Scientist: How does a small helical binder cover a site that mixes greasy patches, exposed backbone and charged side chains? The target is shikimate kinase from Gammaproteobacteria.

Target: MSERSNITLIGMPGAGKSTLGILLAKALAKDFLDTDVLIQQREGRTLQDYQQEHGLEAFQAIEADVLCNLSVHNCVIATGGSAVYSEAAMQALALHSRIVFIDVPLDVLSKRIHNMESRGIVQKPGQDFSALYRERWPLYERAAEIRIDTDHHAMDAVLALMIDRLNKHV

Starting 83-residue minibinder: GDDDDEDEELIDEIFWLEDDMLEEVVVEVLKENGGDIKNEKEIQAKIMLKLLEDMKKYVKEELDVDDDDIYEFFDDMMEVLRQ

Modelled complex:
């Protein structure tokens, strides 16, 4: 175990963790895993339904348990936006992953939300998204080994930046 | 020009589609495969493939985009997951 073979992606909802993760996995010849998918597979229900029935604290506990017990290798791991709340989970991931924060500016995320709302796609109230961003951003920054400042770049430029930074942080 | 700009804007919107659609896709795939889940990796690949297929369909039908480069983009991602 002379090196960490995994890459874990963290960031806000709407940062493109799964899409960018699949593309990154292709570029680096790695497998891909989405931990929100894994949690839902094991629980047999949506994260929203679980959280509504059992509460946020219970959801965070099962999320942390899944993250702490991952046994994957040579894998790009996309995490849910709330994974960063568990210090234990972030420490466990850091043992086998380089943790990469996909840092999307709030105004870019807000524009993406407004575009989706105007098309009737987003059904959740969006008022608290700015508050969520302010709460989580320092947690992402603190957890990350590599921060990708996406600025206002398009996806292909973001992917190129990720690859470049990962090659320099062997 | 104009086609390239439209593609980039649409790809940015894909990021929100993945977050919005993922939970329902998981439910659908698990219902279809729930009594026979033997390999978490295989089932996750089916989920992610279904997600990409549904996103591609949504782009075509609801956003009214008919662009072969966008369809090729989705097909390329799905190829990764079929490995």
């Amino acid at each position: 175990m002379s090196e960490r073979s995994n890459i874990t992606l963290i960031g806000m909802p709407g940062a493109g963790k799964s899409t960018l993760g699949i593309l990154l996995a292709k570029a680096l010849a790695k497998d891909f895993l989405d931990t929100d998918v894994l949690i839902q597979q094991r629980e047999g229900r949506t994260l929203q339904d679980y959280q509504q029935e059992h509460g946020l604290e219970a959801f965070q506990a099962i999320e942390a348990d899944v993250l702490c017990n991952l046994s994957v290798h040579n894998c790009v791991i996309a995490t849910g936006g709330s994974a960063v709340y568990s210090e234990a989970a972030m420490q466990a991931l850091a043992l086998h992953s380089r943790i990469v924060f996909i840092d999307v500016p709030l105004d870019v995320l807000s524009k993406r939300i407004h575009n989706m709302e105007s098309r009737g796609i987003v059904q959740k109230p969006g008022q608290d998204f700015s508050a969520l961003y302010r709460e989580r951003w320092p947690l992402y920054e603190r957890a990350a080994e590599i921060r990708i400042d996406t600025d206002h770049h398009a996806m292909d430029a973001v992917l190129a930046l990720m690859i470049d930074r990962l090659n320099k942080h062997v | 020009g104009d086609d390239d700009d439209e593609d980039e804007e649409l790809i940015d919107e894909i990021f929100w589609l993945e977050d919005d659609m993922l939970e329902e896709v998981v439910v659908e795939v698990l219902k279809e495969n729930g009594g026979d889940i033997k390999n978490e990796k295989e089932i996750q690949a089916k989920i992610m493939l279904k997600l990409l297929e549904d996103m591609k369909k949504y782009v075509k039908e609801e956003l009214d985009v008919d662009d072969d480069d966008i369809y090729e983009f989705f097909d390329d991602m799905m190829e990764v997951l079929r490995q």

Colleague: It has to bury hydrophobic surface without stranding polar groups. The structures here are modeled, so every effect on binding is a prediction, not a measurement. Each step mutates the incumbent, the best binder so far, and only improvements carry forward.

Scientist: Binder Phe15 touches target Ala15, Gly16, Thr19, Leu20, Arg112 and Met155; Leu22 touches target Val37, and Ile43 target Gln41. If I introduce p.Phe15Val, p.Leu22Phe and p.Ile43Gln, does binding go down?

Colleague: No, predicted binding goes up, making this the incumbent. Val15 retains only target Met155, Phe22 meets target Ser18, and Gln43 hydrogen-bonds to target Gln41. That amide pairing may help, though no mutation is isolated.

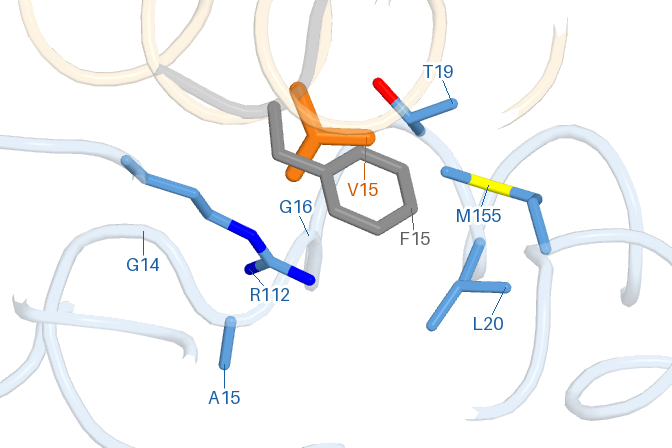
Binder p.Phe15Val, old side chain gray and new orange, with target Gly16, Thr19 and Met155 in blue. Here and below, any dashes link polar atoms that lie close in one sampled model; the text counts only contacts that most of the models share.

Scientist: Binder Phe22 touches target Ser18, Val27 meets target Arg45 and Thr46, and Glu40 salt-bridges target Arg42. Do p.Phe22Asn, p.Val27Met and p.Glu40Ile improve or worsen binding?

Colleague: They worsen it in the model. Met27 reaches target Gln40, Gly44 and Arg45, but Asn22 has no stable partner and Ile40 meets only target Leu38. Lost packing and charge pairing may be responsible.

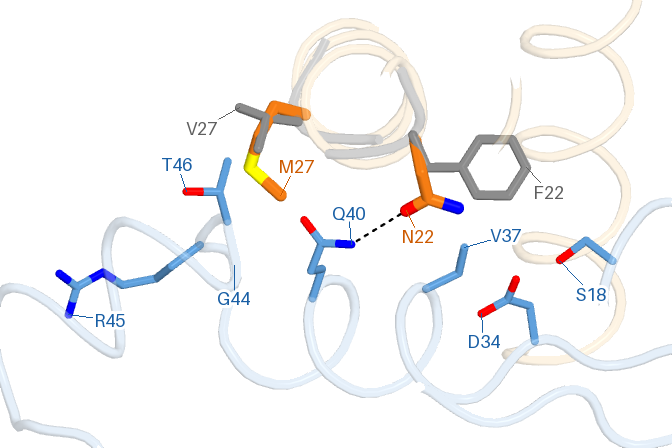
Binder p.Val27Met and p.Phe22Asn with target Ser18, Gln40 and Arg45.

Scientist: Binder Glu18 lies against target Ser18 and Thr19, while Gln44 bonds to target Gln41 and the Asp34 backbone. p.Glu18Met with p.Gln44Asn: keep or toss?

Colleague: Keep; predicted binding improves. The pose shifts, Met18 has the same neighbors, and Asn44 preserves the backbone bond. Perhaps removing a partly buried charge helps, or the shorter amide fits better.

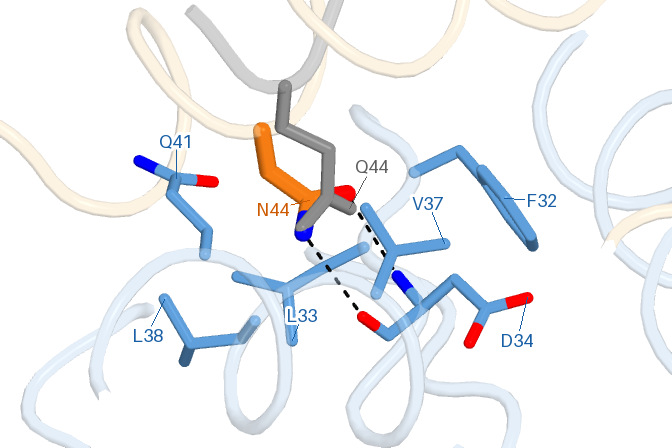
Binder p.Gln44Asn with target Leu33, Asp34 and Gln41.

Scientist: Binder Glu6 grazes target Arg119, Leu51 grazes target Val37, and Val80 rests on target Ile22 and Lys26. With p.Glu6Pro, p.Leu51Ala and p.Val80Leu, does binding fall?

Colleague: Yes, predicted binding drops sharply. Leu80 adds target Ala25, but Pro6 and Ala51 make no lasting contact, and binder Asp19 loses target Ser18. Proline may disturb helix 1, and alanine may loosen the binder's core.

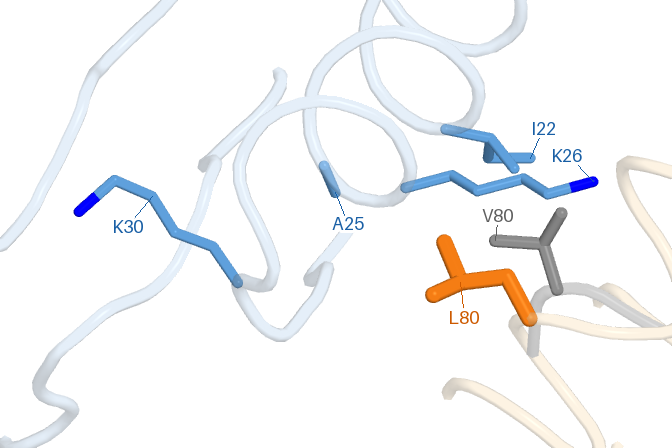
Binder p.Val80Leu with target Ile22, Ala25 and Lys26.

Scientist: Binder Leu10 touches target Arg119, and Glu40 now bonds to the backbone of target Ser71. Do p.Leu10Lys and p.Glu40Tyr help or hurt?

Colleague: They hurt predicted binding badly. The pose shifts and Tyr40 gains target Leu33, Leu38 and Val72, while Lys10 disengages, possibly repelled by the arginine.

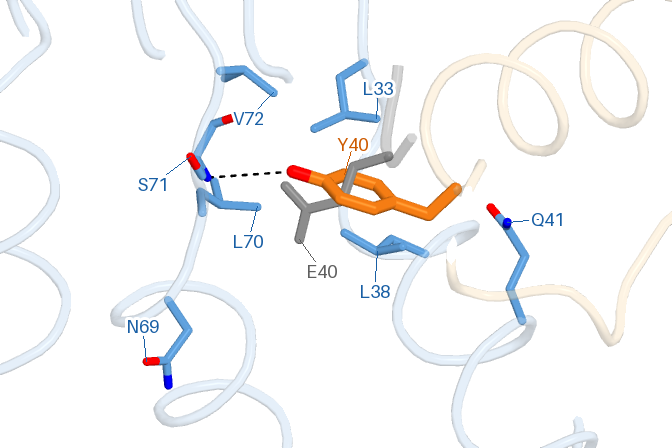
Binder p.Glu40Tyr with target Leu33, Leu38, Ser71 and Val72.

Scientist: Binder Met21 contacts target Met116 and Ile121, which binder Ile14 and Tyr58 respectively skim. p.Ile14Met, p.Met21Tyr and p.Tyr58Phe: keep or toss?

Colleague: Either. Predicted binding is about the same, so the incumbent stays. Tyr21 moves to target Val122, and the other two lack steady partners. One peripheral contact may simply replace another.

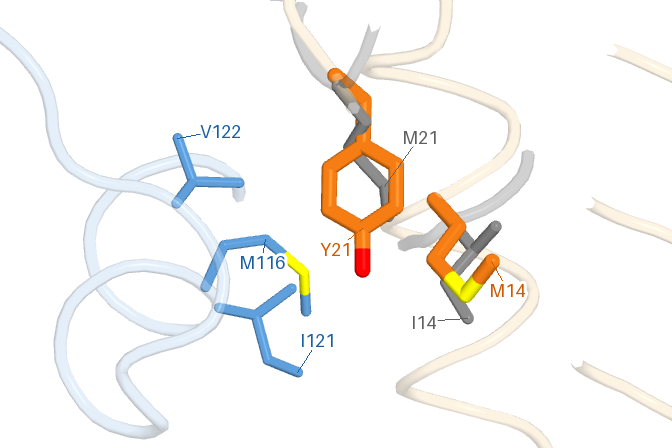
Binder p.Met21Tyr and p.Ile14Met with target Met116, Ile121 and Val122.

Scientist: Binder Val15 touches target Met155 and bonds through its backbone to target Thr19; Gln43 now only brushes target Gln41. Do p.Val15Tyr and p.Gln43Ser lower binding?

Colleague: Yes, steeply, by prediction. Yet Tyr15 keeps both contacts and Ser43 hydrogen-bonds to target Gln41. Binder helix 3 loses some packing and gains some, so the contacts offer no clear explanation.

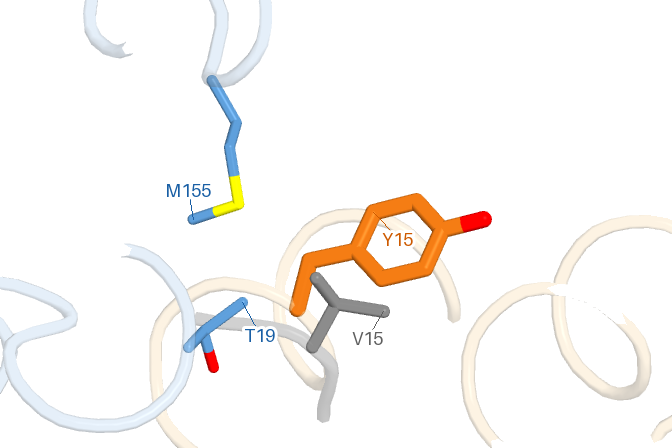
Binder p.Val15Tyr with target Thr19 and Met155.

Scientist: Binder Glu13 contacts target Asn115 and Met116, Val26 skims target Gln40 and Thr46, and Met77 covers target Ile22 and Leu23. Do p.Glu13Leu, p.Val26Thr and p.Met77Leu improve or worsen binding?

Colleague: They improve predicted binding and carry forward. In a shifted pose, Leu13 meets target Met116 and Arg119, Thr26 skims target Thr46, and Leu77 adds target Thr19. Binder Asp12 also salt-bridges target Arg112. Both hydrophobic fit and charge pairing could contribute.

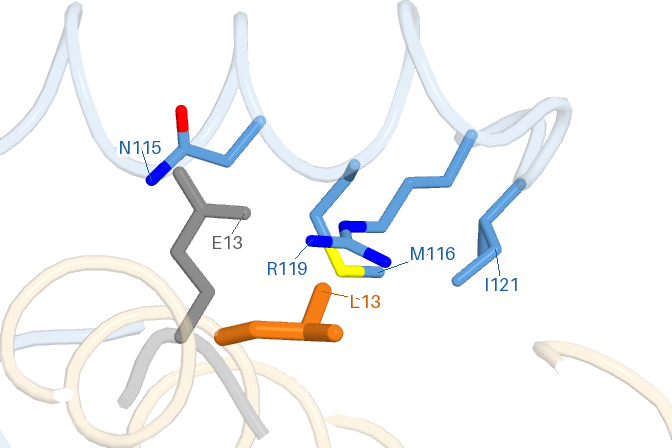
Binder p.Glu13Leu with target Asn115, Met116 and Arg119.

Scientist: Binder Phe22 lies on target Ser18, Asp34 and Val37, and Val27 hardly reaches target Gly44. p.Phe22Leu with p.Val27Met: keep or toss?

Colleague: Keep; modeled binding improves. Leu22 fits against target Asp36 and Val37, while Met27 spans target Gly44, Arg45 and Thr46. Methionine's reach plausibly suits that loop, though it did not rescue the earlier combination.

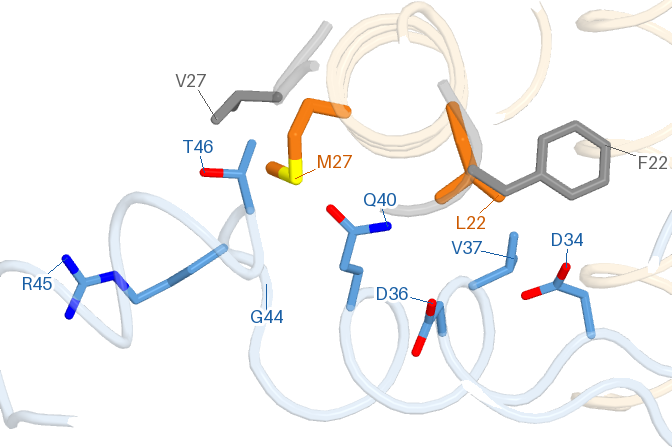
Binder p.Phe22Leu and p.Val27Met with target Val37, Gly44, Arg45 and Thr46.

Scientist: Binder Asn44 bonds to target Gln41 and the Asp34 backbone; Phe73 touches target Thr19 and Met155. If I introduce p.Asn44Trp and p.Phe73Leu, does binding go down?

Colleague: Yes, the predicted drop is large. Trp44 reaches target Val72 but gives up the backbone bond, and Leu73 retains only target Met155. Bulk probably cannot replace a well-placed amide.

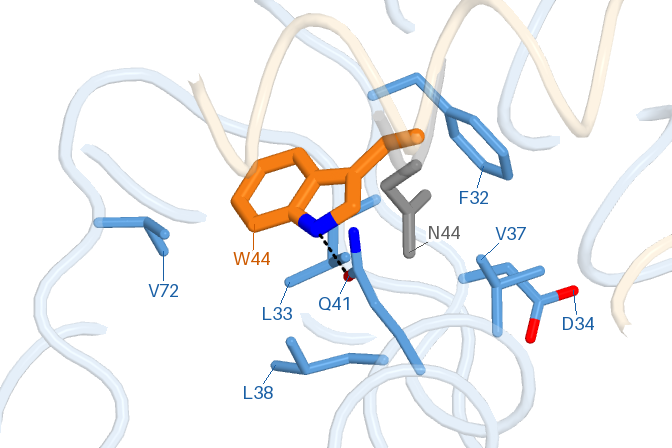
Binder p.Asn44Trp with target Leu33, Asp34 and Val72.

Scientist: Binder Leu17 grazes target Met116 and Ile121, while binder Asp19 and Asn44 bond to the target backbone at Gly14 and Asp34. Are p.Leu17Trp, p.Asp19Tyr and p.Asn44Leu better or worse for binding?

Colleague: Far worse, by prediction. The binder cannot be placed reliably, so its new contacts are unknown. Removing two polar anchors together is a plausible cause.

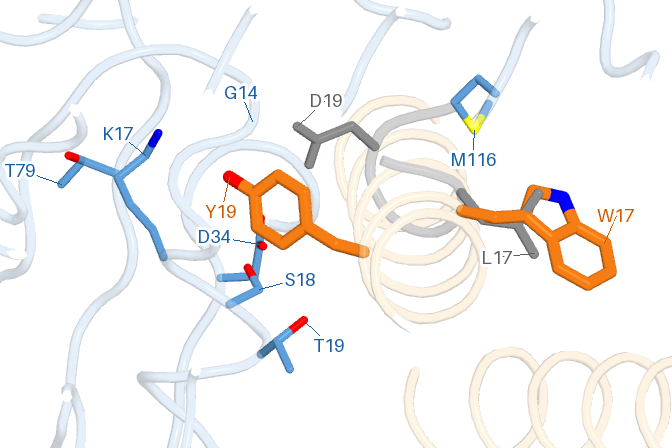
Binder p.Asp19Tyr and p.Leu17Trp, overlaid on the earlier pose, with target Gly14, Ser18 and Met116.

Scientist: Binder Asn44 also touches target Leu33 and Val37, and Leu77 covers target Thr19, Ile22 and Leu23. p.Asn44Val with p.Leu77Phe: keep or toss?

Colleague: Toss; expected binding is much weaker. Both retain those neighbors, but valine's side chain cannot hydrogen-bond, and binder Asp19 and Glu23 each lose a bond to target backbone. Again, packing seems a poor substitute.

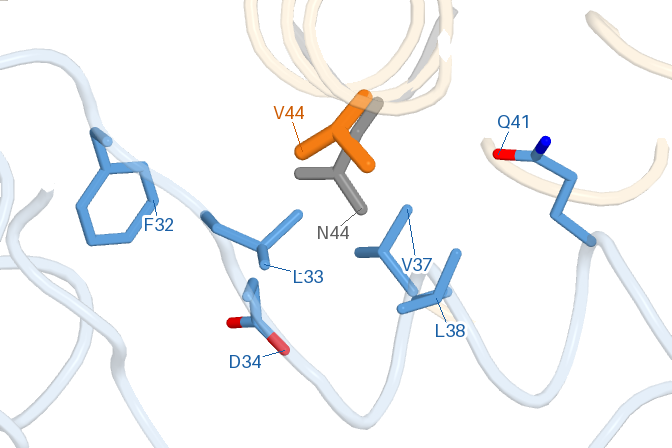
Binder p.Asn44Val with target Leu33, Asp34, Val37 and Gln41.

Scientist: Binder Val15 now sits on target Gly14 and Gly16, and Asp20 skims target Met116 and Val122. Do p.Val15Glu and p.Asp20Val reduce binding?

Colleague: No, predicted binding holds steady, and the incumbent remains. Glu15 keeps target Gly16, and Val20 just brushes target Val122. Neither old side chain appears essential.

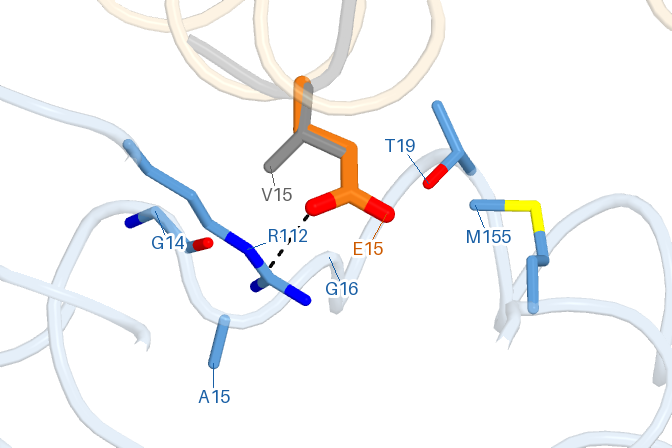
Binder p.Val15Glu with target Gly14, Gly16 and Arg112.

Scientist: Binder Leu13 covers target Met116, Arg119 and Ile121, Glu40 pairs with target Arg42, and Leu77 sits around target Ile22. Do p.Leu13Lys, p.Glu40Trp and p.Leu77Gln strengthen or weaken binding?

Colleague: They greatly weaken it in the model. Lys13 merely grazes target Arg119, Trp40 trades the salt bridge for target Leu33 and Val72, and Gln77 retains only target Ile22. Each plausibly mismatches the chemistry of its patch.

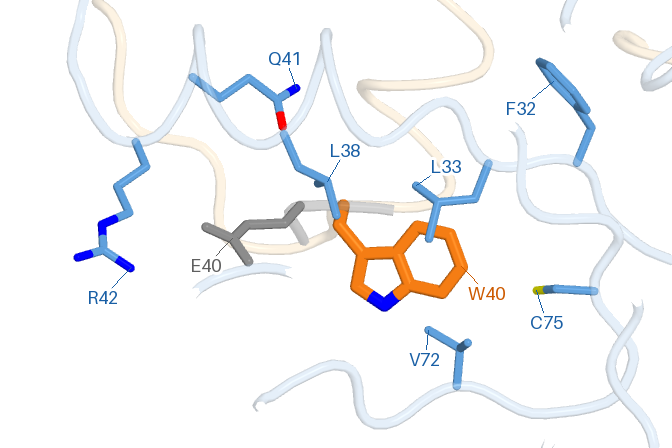
Binder p.Glu40Trp with target Leu33, Arg42 and Val72.

Scientist: Binder Leu17 and Asp20 both lightly touch the patch around target Met116. p.Leu17Tyr with p.Asp20Val: keep or toss?

Colleague: Toss; predicted binding worsens. Tyr17 stays marginal, while Val20 settles on target Met116 and Val122. Since p.Asp20Val appeared in a neutral step, suspicion falls on tyrosine, but the contacts don't show why.

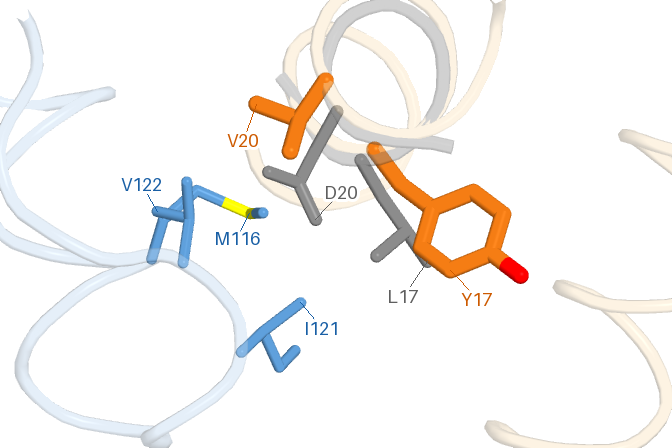
Binder p.Asp20Val and p.Leu17Tyr with target Met116, Ile121 and Val122.

Scientist: Binder Glu8 has no regular partner, Asp12 salt-bridges target Arg112, and Leu17 skims target Met116 and Ile121. With p.Glu8Gln, p.Asp12Trp and p.Leu17Ile, does binding fall?

Colleague: Yes, computed binding drops. Gln8 meets target Ala154, Trp12 target Arg112 and Met155, and Ile17 target Ile121. The lost salt bridge may outweigh that packing.

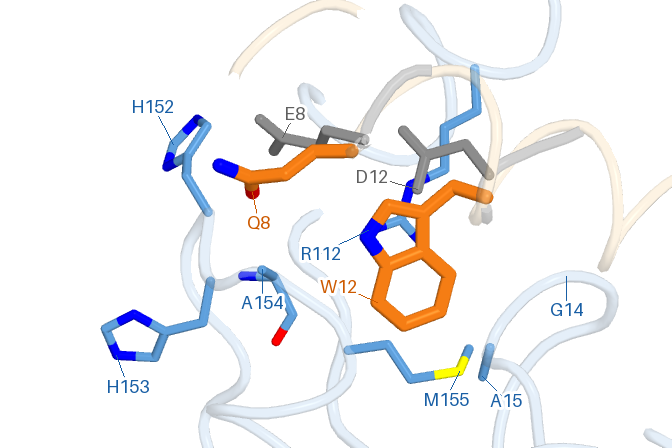
Binder p.Asp12Trp and p.Glu8Gln with target Arg112, Ala154 and Met155.

Scientist: Binder Leu10 grazes target Arg119, Val15 touches target Gly14 and Gly16, and Leu81 covers target Ile22 and Phe32. Do p.Leu10Tyr, p.Val15Lys and p.Leu81Ala improve or worsen binding?

Colleague: They worsen predicted binding severely. The binder shifts, with Tyr10 on target Arg119 and Ile121, Lys15 on target Met155, and Ala81 out of contact. Binder Asp12 loses its salt bridge. Lost hydrophobic coverage or positive charge near target Arg112 could be responsible.

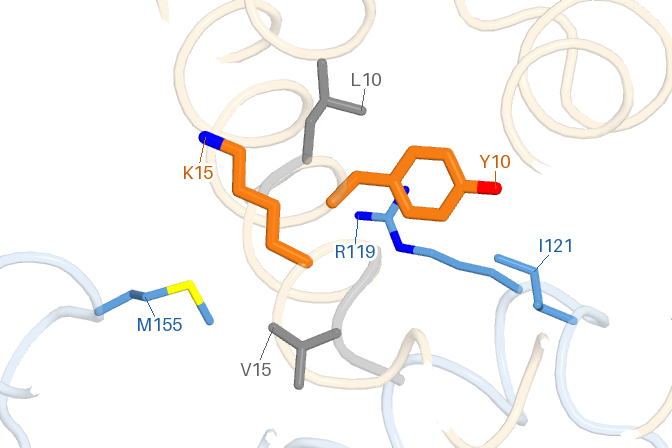
Binder p.Val15Lys and p.Leu10Tyr, the old binder overlaid on the new pose, with target Arg119, Ile121 and Met155.

Scientist: Binder Leu13, Val15 and Leu77 still sit around target Met116, Gly16 and Ile22, respectively. p.Leu13Ile, p.Val15Phe and p.Leu77Met: keep or toss?

Colleague: Either. Predicted binding is essentially unchanged, so the incumbent stays. Ile13 loses target Ile121, Met77 keeps the same partners, and Phe15 regains its broad starting footprint. These hydrophobic exchanges seem tolerated together.

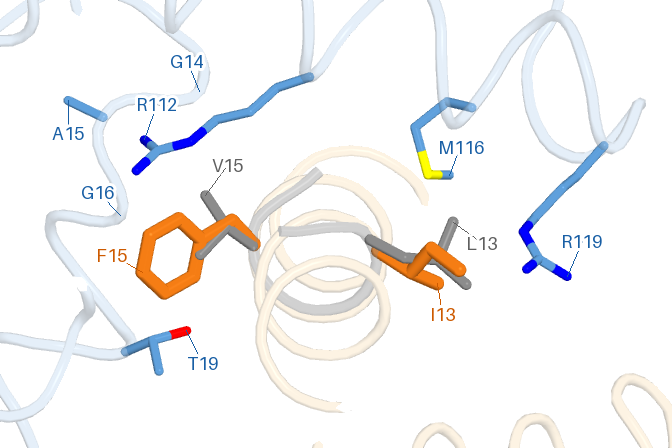
Binder p.Val15Phe and p.Leu13Ile with target Gly16, Thr19, Arg112 and Met116.

Scientist: Which design comes out best?

Colleague: The incumbent, predicted to bind far better than the start, with a confidently modeled interface. It carries p.Glu13Leu, p.Phe15Val, p.Glu18Met, p.Val26Thr, p.Val27Met, p.Ile43Gln, p.Gln44Asn and p.Met77Leu, with position 22 back to leucine.

Final sequence: GDDDDEDEELIDLIVWLMDDMLEEVTMEVLKENGGDIKNEKEQNAKIMLKLLEDMKKYVKEELDVDDDDIYEFFDDLMEVLRQ

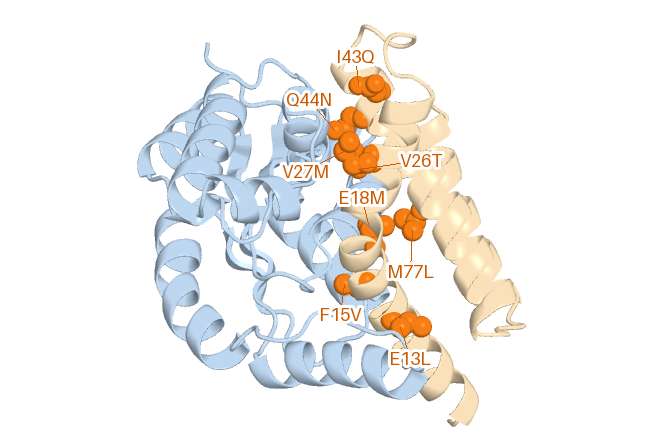
The final complex, target pale blue and binder pale orange, with side chains that differ from the start as orange spheres.

Scientist: So what does this target want?

Colleague: The predictions favor polar anchors amid hydrophobic packing, although grouped mutations leave individual credit uncertain. On binder helix 1, that means Asp12 pairing with target Arg112, Asp19 and Glu23 bonding to target backbone, and the never-mutated Trp16 lying among target Pro13, Ile113 and Phe129. Leucine-like side chains suit binder positions 13 and 22, and methionine suits 18 and 27.

On binder helix 2, they favor an amide at 44 for the backbone of target Asp34, Gln43 for target Gln41, and Glu40 near target Arg42. On helix 3, they favor leucine or methionine at 77 and leucine at 81, around target Ile22.

They disfavor trading the binder's polar anchors for hydrophobic side chains, placing lysine at 10, 13 or 15 near the target's arginines, and putting aromatics at 17. Extra contact alone does not ensure better predicted binding.